# Minibinder variants against a Methyloversatilis DNA-binding response regulator

The target was a DNA-binding response regulator from Methyloversatilis, possibly a single domain of that protein.

Target sequence: MEKGAHRTRRPLLLVIEPDFMVRRTIALVARDLDIADVHETSGSDAAASLLATASYDGVLVCIDDRGYALIEQLRSGRTLCSARTPLAVTMSSCGVEDVQRLRDLGIDHVLLRPFKVKAVLQALQMLSRARVDNAV

Starting minibinder: MSIEDFSPEEKFLLRIGIQLFKDLKKELGENLSDESKKKEVAEEFLNLADDFDSEDLKKIFKKLAKELVN

The predicted pose of the binder on its target:
């Protein structure tokens, strides 16, 4: 598919997703296509621990009752990740209030359930390319 | 009806599906006694093939999905 250019380095992504099948599918796609190294976690507490000890090039957050709180931590600079770290979200549905809130938090990348493998690929590519292309 | 007849995208999906099946089989065997939940997971797994117009690929995923609930 790509003919002329190879990626320069592999990003490190954090995937925070309670659903085993969804979480594992995302990690498998990233690894199989050599898009990124992935650290998997199933919940906000484990994610907070990882974010206190490592910096990630991008984070994929499951929106649930606690997903917005984690995004607010990331955007406020209270983790080892930059407040401007690329963020994408997964969610089961996206209403008007969700659109506004995600925009206010600087999220422009949403993966709606049920996940198709091609949609997962797009999300991962955007996280990886946005890091490389938009780094200044 | 051979794997060599699948497109590159279908081969990629099959590769992902086989590894996911192995991971799910282990997870369901260790952590799930709820038959309704197992069927829900198997249905979600089967839906991974929905993007493709390959009856052969769907048959493979159907067989794997049935094995997840057994």
């Amino acid at each position: 598919m790509e003919k002329g250019a190879h990626r320069t380095r592999r990003p490190l992504l954090l995937v925070i997703e309670p659903d085993f099948m969804v979480r594992r599918t995302i990690a498998l796609v990233a690894r199989d296509l050599d898009i990124a190294d992935v650290h998997e976690t199933s919940g906000s507490d484990a994610a907070a621990s990882l974010l206190a000890t490592a910096s990630y090039d991008g984070v994929l957050v499951c929106i649930d009752d606690r997903g917005y709180a984690l995004i607010e931590q990331l955007r406020s600079g209270r983790t080892l990740c930059s407040a401007r770290t690329p963020l994408a979200v997964t969610m089961s549905s996206c209403g008007v209030e969700d659109v506004q809130r995600l925009r206010d938090l600087g999220i422009d990348h949403v993966l709606l359930r049920p996940f198709k493998v091609k949609a997962v690929l797009q999300a991962l590519q955007m996280l990886s390319r946005a890091r490389v292309d938009n780094a200044v | 009806m051979s794997i060599e007849d699948f497109s590159p995208e279908e081969k990629f999906l099959l590769r992902i599906g086989i590894q996911l099946f192995k991971d799910l089989k282990k997870e369901l065997g260790e952590n799930l006694s709820d038959e309704s939940k197992k069927k829900e997971v198997a249905e979600e797994f089967l839906n991974l093939a929905d993007d493709f117009d390959s009856e052969d690929l769907k048959k493979i995923f159907k067989k794997l999905a049935k094995e997840l609930v057994n």

All structures and binding outcomes described here were computed, and none came from an experiment.

## Binder helix 1 and the loop after helix 2

The first variant put histidine in place of Phe12 and methionine in place of Phe52 in the starting design, which served as the initial template. Phe12, in helix 1, had rested against target Val29, Asp32, Leu33 and Val117, and the loop residue Phe52 against target Lys118. With these changes in place, the binder was predicted to underperform the template. His12 hydrogen-bonded to Asp32 and still touched Leu33 but left both valines. Met52 kept the Lys118 contact, and binder Asn47 gained a hydrogen bond to the backbone of target Phe115. The new polar bonds may not have repaid the lost hydrophobic cover.

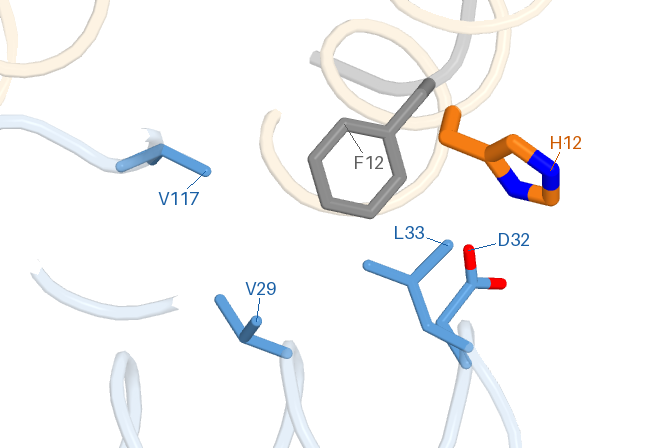
Histidine in place of Phe12 near target Val29, Asp32, Leu33 and Val117, with the old side chain gray, the new one orange and target residues blue. Dashes in these pictures mark polar contacts in a single prediction; the description keeps to bonds found in a majority of the models.

Further along helix 1, leucine was placed at Ile16 and tyrosine at Leu20. Ile16 had contacted target Leu28, Val29 and Asp32, and Leu20 target Met21, Arg24 and Leu28. This binder was expected to grip the target far worse than the template. No reliable bound arrangement emerged, so any crowding by the larger ring or the differently branched leucine remained conjecture.

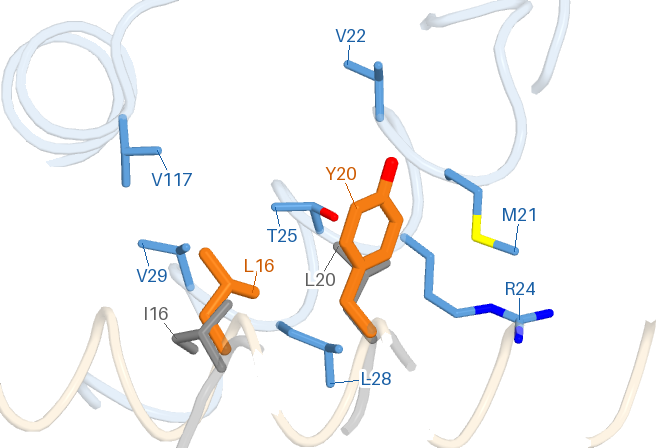
Leucine in place of Ile16 and tyrosine in place of Leu20, with target residues including Met21, Arg24, Leu28 and Val29.

## The region around target Met21 and the binder's periphery

Another variant carried histidine in place of Glu27 and tyrosine in place of Glu44. Glu27 had touched target Phe20, while Glu44, in helix 2, lay against target Met21 and near the like charge of target Asp19. Against the target, this variant performed better than the template in the predictions and succeeded it. His27 stayed on Phe20. Tyr44 packed against target Met21 and Val22 and hydrogen-bonded to target Thr25 and the Met21 backbone. Binder Glu40 and Val41 also reached Met21 as Leu20 left it, although Glu40 now lay near Asp19. Exchanging a repelled carboxylate for a ring that both packs and hydrogen-bonds probably helped, but a contribution from His27 could not be excluded.

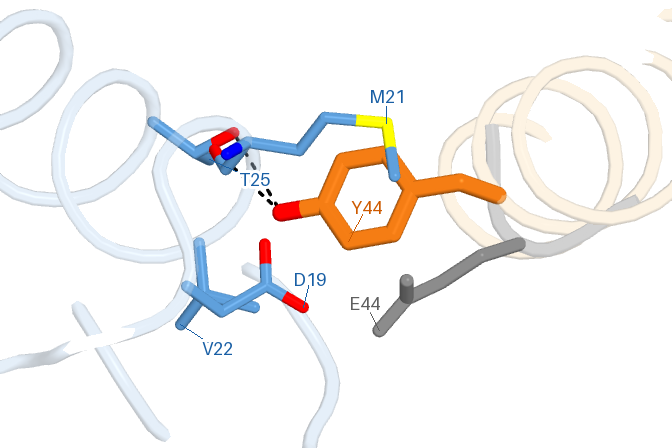
Tyrosine in place of Glu44, with target Asp19, Met21, Val22 and Thr25.

Asparagine in place of Ser2 was combined with aspartate in place of Glu30. Neither the N-terminal serine nor the helix 1 glutamate had made lasting contact with the target. The computed comparison found variant and template roughly equivalent, and the template was kept. The new residues also stayed clear of the target, which likely explained the tolerance.

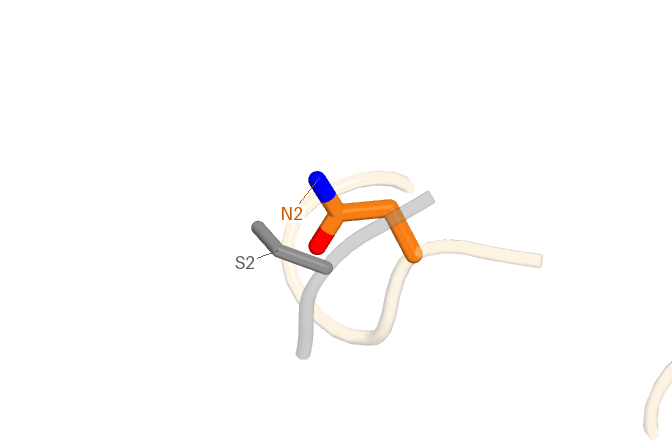
Asparagine in place of Ser2, with no target residue near enough to be shown.

Leucine was then tested in place of His27, with isoleucine in place of Tyr44. These changes removed the ring on target Phe20 and the side chain engaging target Met21, Val22 and Thr25. Under them, predicted binding was far worse than the template's. The complex could not be modelled with confidence. Isoleucine lacks tyrosine's reach and hydroxyl group, a plausible cost, although the two changes were not separated.

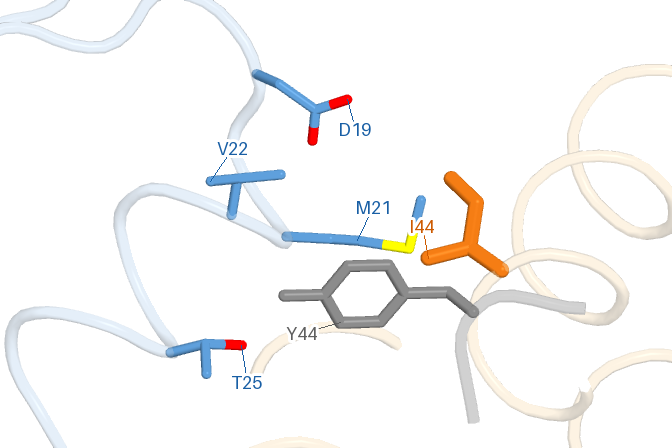
Isoleucine in place of Tyr44, with the variant superimposed on the earlier design's pose beside target Asp19, Met21, Val22 and Thr25.

## Contacts with target Leu28, Asp32 and Lys118

Methionine in place of Gln19 was paired with tyrosine in place of Phe52. Gln19 had lain against target Leu28, and Phe52 against target Lys118. With both in place, the binder approximately matched the template in the predictions and was not adopted. Met19 touched target Asp32 as well as Leu28, while Tyr52 made no persistent contact. Either both differences mattered little or they offset each other.

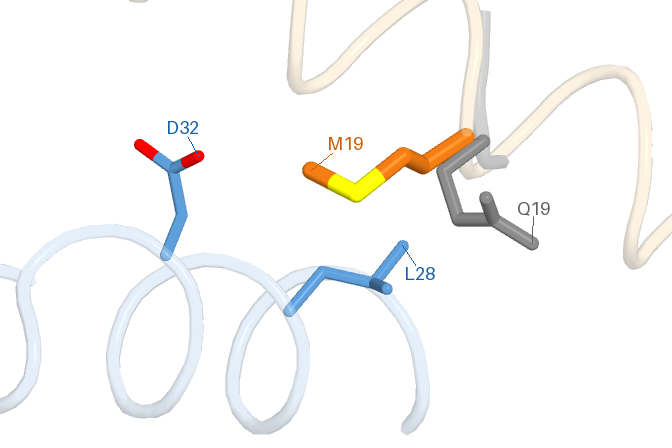
Methionine in place of Gln19, with target Leu28 and Asp32.

A single change put tyrosine in place of Arg15, the helix 1 residue that formed a salt bridge with target Asp32. The binder's predicted grip was far worse than the template's, and no dependable pose was obtained. Since tyrosine cannot supply a positive charge, loss of the ion pair was the likeliest cause.

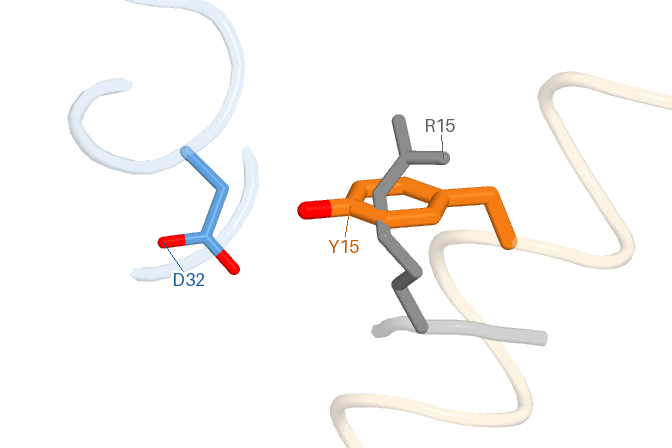
Tyrosine in place of Arg15, with target Asp32.

## The end of helix 1 facing target Phe20 and Met21

Alanine was introduced in place of Leu24, which had touched target Phe20 and Met21. This variant was computed to perform better against the target than the template and became the new template. Ala24 retained only Met21, but binder Leu20 and Phe45 now also packed against that methionine. Binder Glu40 lost its contact with Met21, and Phe52 its contact with target Lys118. The smaller side chain apparently made room for Met21 to settle between the two binder helices.

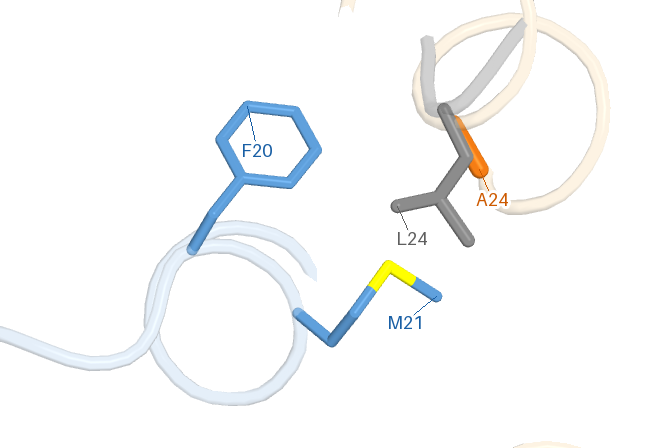
Alanine in place of Leu24, with target Phe20 and Met21.

Lysine in place of Ala24 was accompanied by tyrosine in place of His27. The alanine had contacted target Met21, and the histidine target Phe20. Set beside the template, the variant was predicted to be far worse. Lys24 touched both Phe20 and Met21, Tyr27 had no stable contact, and a template salt bridge between binder Glu9 and target Lys118 disappeared. A long, charged side chain may have crowded the hydrophobic space that alanine had opened, though the change at 27 could have shared responsibility.

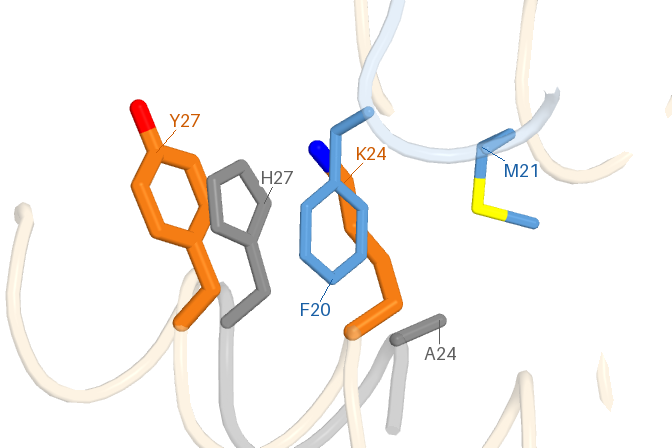
Lysine in place of Ala24 and tyrosine in place of His27, with target Phe20 and Met21.

## Hydrophobic positions across the binder

Tyrosine in place of Leu13 was tested with valine in place of Ile16. Leu13 had touched target Val117, and Ile16 target Leu28, Val29 and Asp32. Under these changes, modelled binding was essentially unaffected, and the template stood. Tyr13 preserved the Val117 contact, whereas Val16 reached only Asp32. Position 13 seemed to have room for a ring, and position 16 to tolerate some shortening.

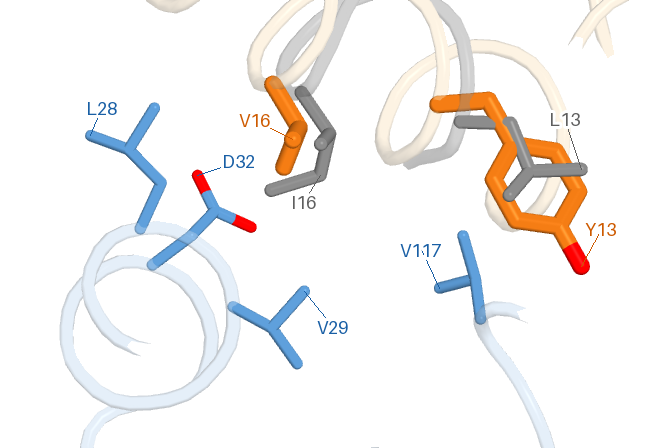
Tyrosine in place of Leu13 and valine in place of Ile16, with target Leu28, Val29, Asp32 and Val117.

Tryptophan was put in place of Phe6, in the N-terminal loop, and leucine in place of Val69, in helix 3. Neither original residue had consistently touched the target. The resulting binder was predicted to roughly match the template, which was retained. The larger side chains made no lasting contact either, so their extra hydrophobic surface presumably went unused.

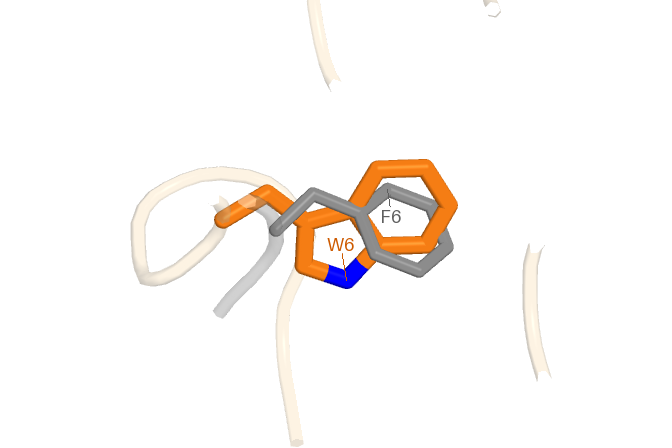
Tryptophan in place of Phe6, with no target residue within drawing range.

In helix 2, leucine was placed at Phe45, which had packed against target Met21. With this one change, the binder was expected to grip the target worse than the template. Leu45 still touched Met21, so the contacts alone did not explain the decline. A broad aromatic face may suit the methionine sulfur better, or may better support the binder's own helices.

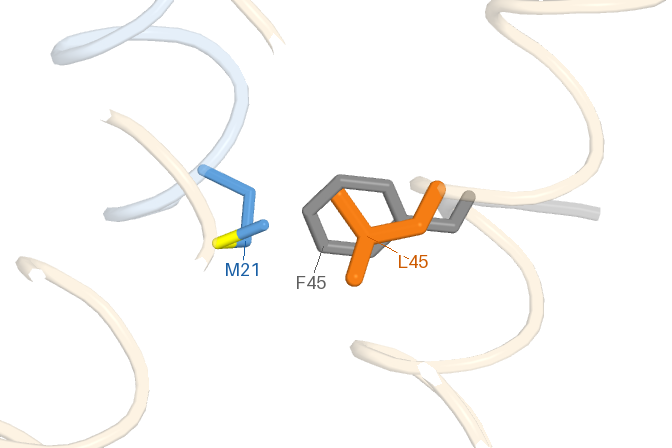
Leucine in place of Phe45, with target Met21.

Valine in place of Ile16 was also combined with glycine in place of Asp51. The isoleucine had spanned target Leu28, Val29 and Asp32, and the helix 2 aspartate had lain against target Lys116. Predicted performance was on par with the template, which remained in use. Val16 touched only Val29, Gly51 scarcely reached Lys116, and binder Glu9 lost its salt bridge to target Lys118. The contacts with these two lysines thus appeared to contribute little.

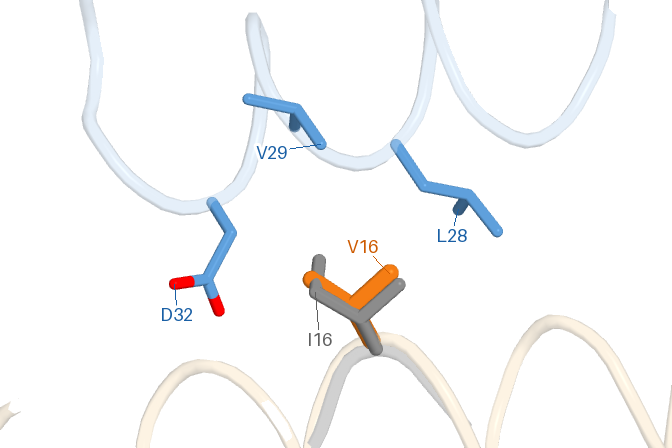
Valine in place of Ile16, with target Leu28, Val29 and Asp32.

## Binder position 15 and helices 2 and 3

Lysine in place of Arg15 was paired with aspartate in place of Phe45. The arginine had been salt-bridged to target Asp32, and the phenylalanine had contacted target Met21. The computed comparison placed this variant far below the template. Lys15 lay against Asp32 and kept the salt bridge, but Asp45 only grazed Met21. Binder Phe12 also lost target Val117, and Ile16 lost target Val29. A carboxylate at a hydrophobic position was the more obvious liability, although lysine was not shown to be an adequate substitute for arginine.

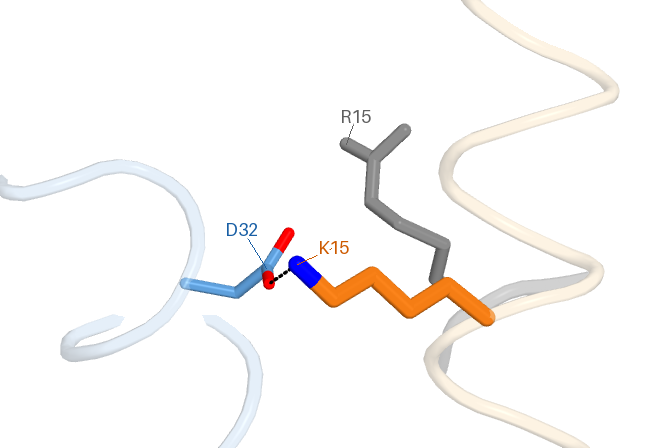
Lysine in place of Arg15, with target Asp32.

Glutamine in place of Arg15 was tested with leucine in place of Val41, altering the partner of target Asp32 and a helix 2 contact with target Met21. Under these changes, predicted binding was far worse than the template's. Gln15 hardly touched Asp32, Leu41 remained on Met21, and binder Phe12 left target Val117. The missing charge was a likely cause, but the added bulk at 41 was not assessed alone.

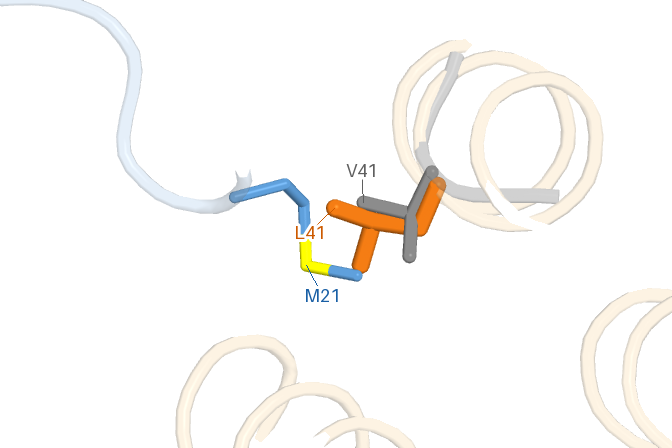
Leucine in place of Val41, with target Met21.

Another variant had methionine in place of Leu13, which had touched target Val117, and phenylalanine in place of Arg15, which had paired with target Asp32. This binder was predicted to underperform the template by a wide margin. Met13 kept the Val117 contact, and Phe15 lay against Asp32 without a salt bridge. Together with the earlier tyrosine variant, this suggested that a ring could not stand in for the charge.

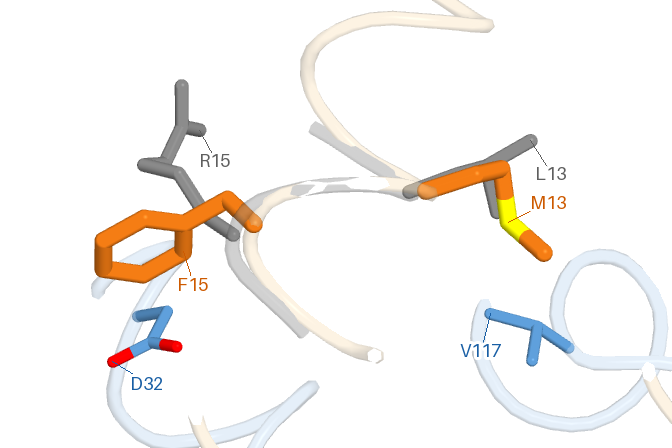
Methionine in place of Leu13 and phenylalanine in place of Arg15, with target Asp32 and Val117.

Arginine was put in place of Lys58, a helix 3 residue with no regular target contact. The modelled grip was about the same as that of the template, which was kept. Arg58 likewise stayed off the target. The salt bridge from binder Glu9 to target Lys118 was again absent, further suggesting that it was dispensable.

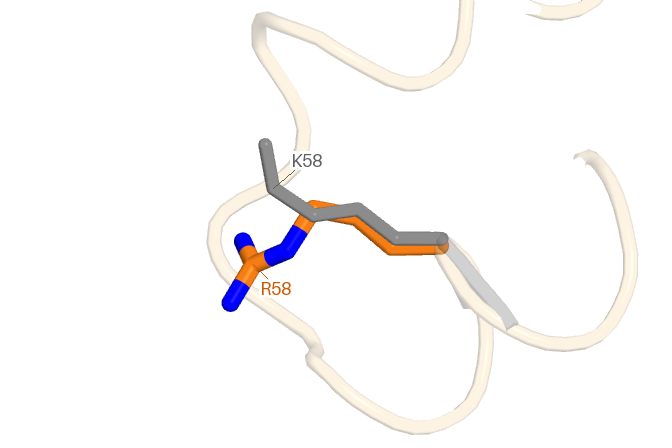
Arginine in place of Lys58, with no target residue close enough to appear.

Valine in place of Tyr44 was combined with tryptophan in place of Phe45. Both original rings had contacted target Met21, and Tyr44 had also touched target Val22 and hydrogen-bonded to target Thr25. Against the target, the variant performed far worse than the template in the predictions. Val44 kept only Met21, which Trp45 barely reached. Valine was probably too short and lacked the hydroxyl, while tryptophan may have been too large to seat properly.

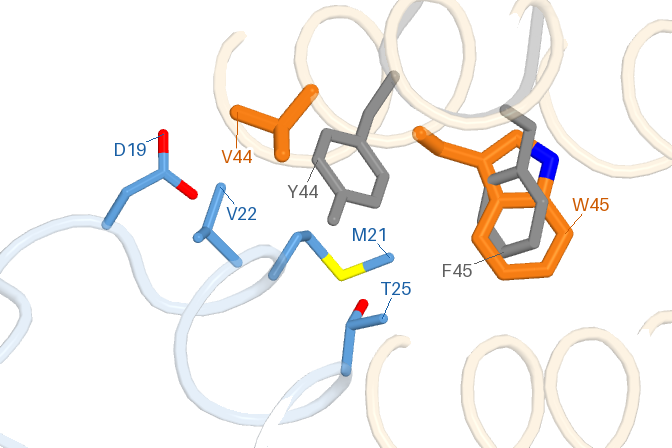
Valine in place of Tyr44 and tryptophan in place of Phe45, with target Asp19, Met21, Val22 and Thr25.

## The interface as a whole

The best design carried alanine in place of Leu24, histidine in place of Glu27 and tyrosine in place of Glu44. It was predicted to bind far better than the starting design, and its interface was modelled with confidence.

Final minibinder: MSIEDFSPEEKFLLRIGIQLFKDAKKHLGENLSDESKKKEVAEYFLNLADDFDSEDLKKIFKKLAKELVN

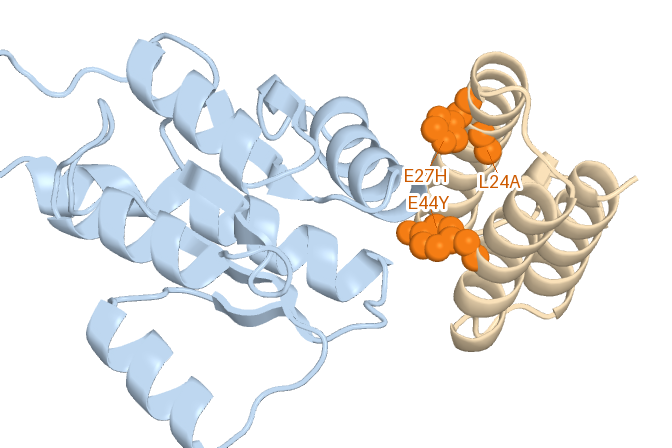
The final complex, with the target pale blue, the binder pale orange and side chains that differ from the start shown as orange spheres.

The predictions favored a binder that surrounded target Met21 with Leu20, Ala24, Val41, Tyr44 and Phe45. Position 24 did best when small, and position 45 with phenylalanine. At 44 they favored tyrosine, which also reached target Val22 and Thr25 without placing a negative charge near target Asp19. His27 covered target Phe20, though its separate value was untested.

Along the rest of helix 1, the predictions favored Arg15 opposite target Asp32 and hydrophobic residues at 12, 13 and 16 over target Leu28, Val29, Leu33 and Val117. Binder Asp23 paired with target Arg24 in both the starting and final designs but was never varied. Positions 13, 16 and 19 allowed some latitude, the contacts with target Lys116 and Lys118 appeared secondary, and changes away from the interface brought no gain.

The clearest features to avoid were an uncharged residue at 15 and leucine at 45. On the evidence of paired changes only, the predictions also disfavored histidine at 12, leucine at 16 with tyrosine at 20, lysine at 24, aliphatic residues at 44, and aspartate or tryptophan at 45.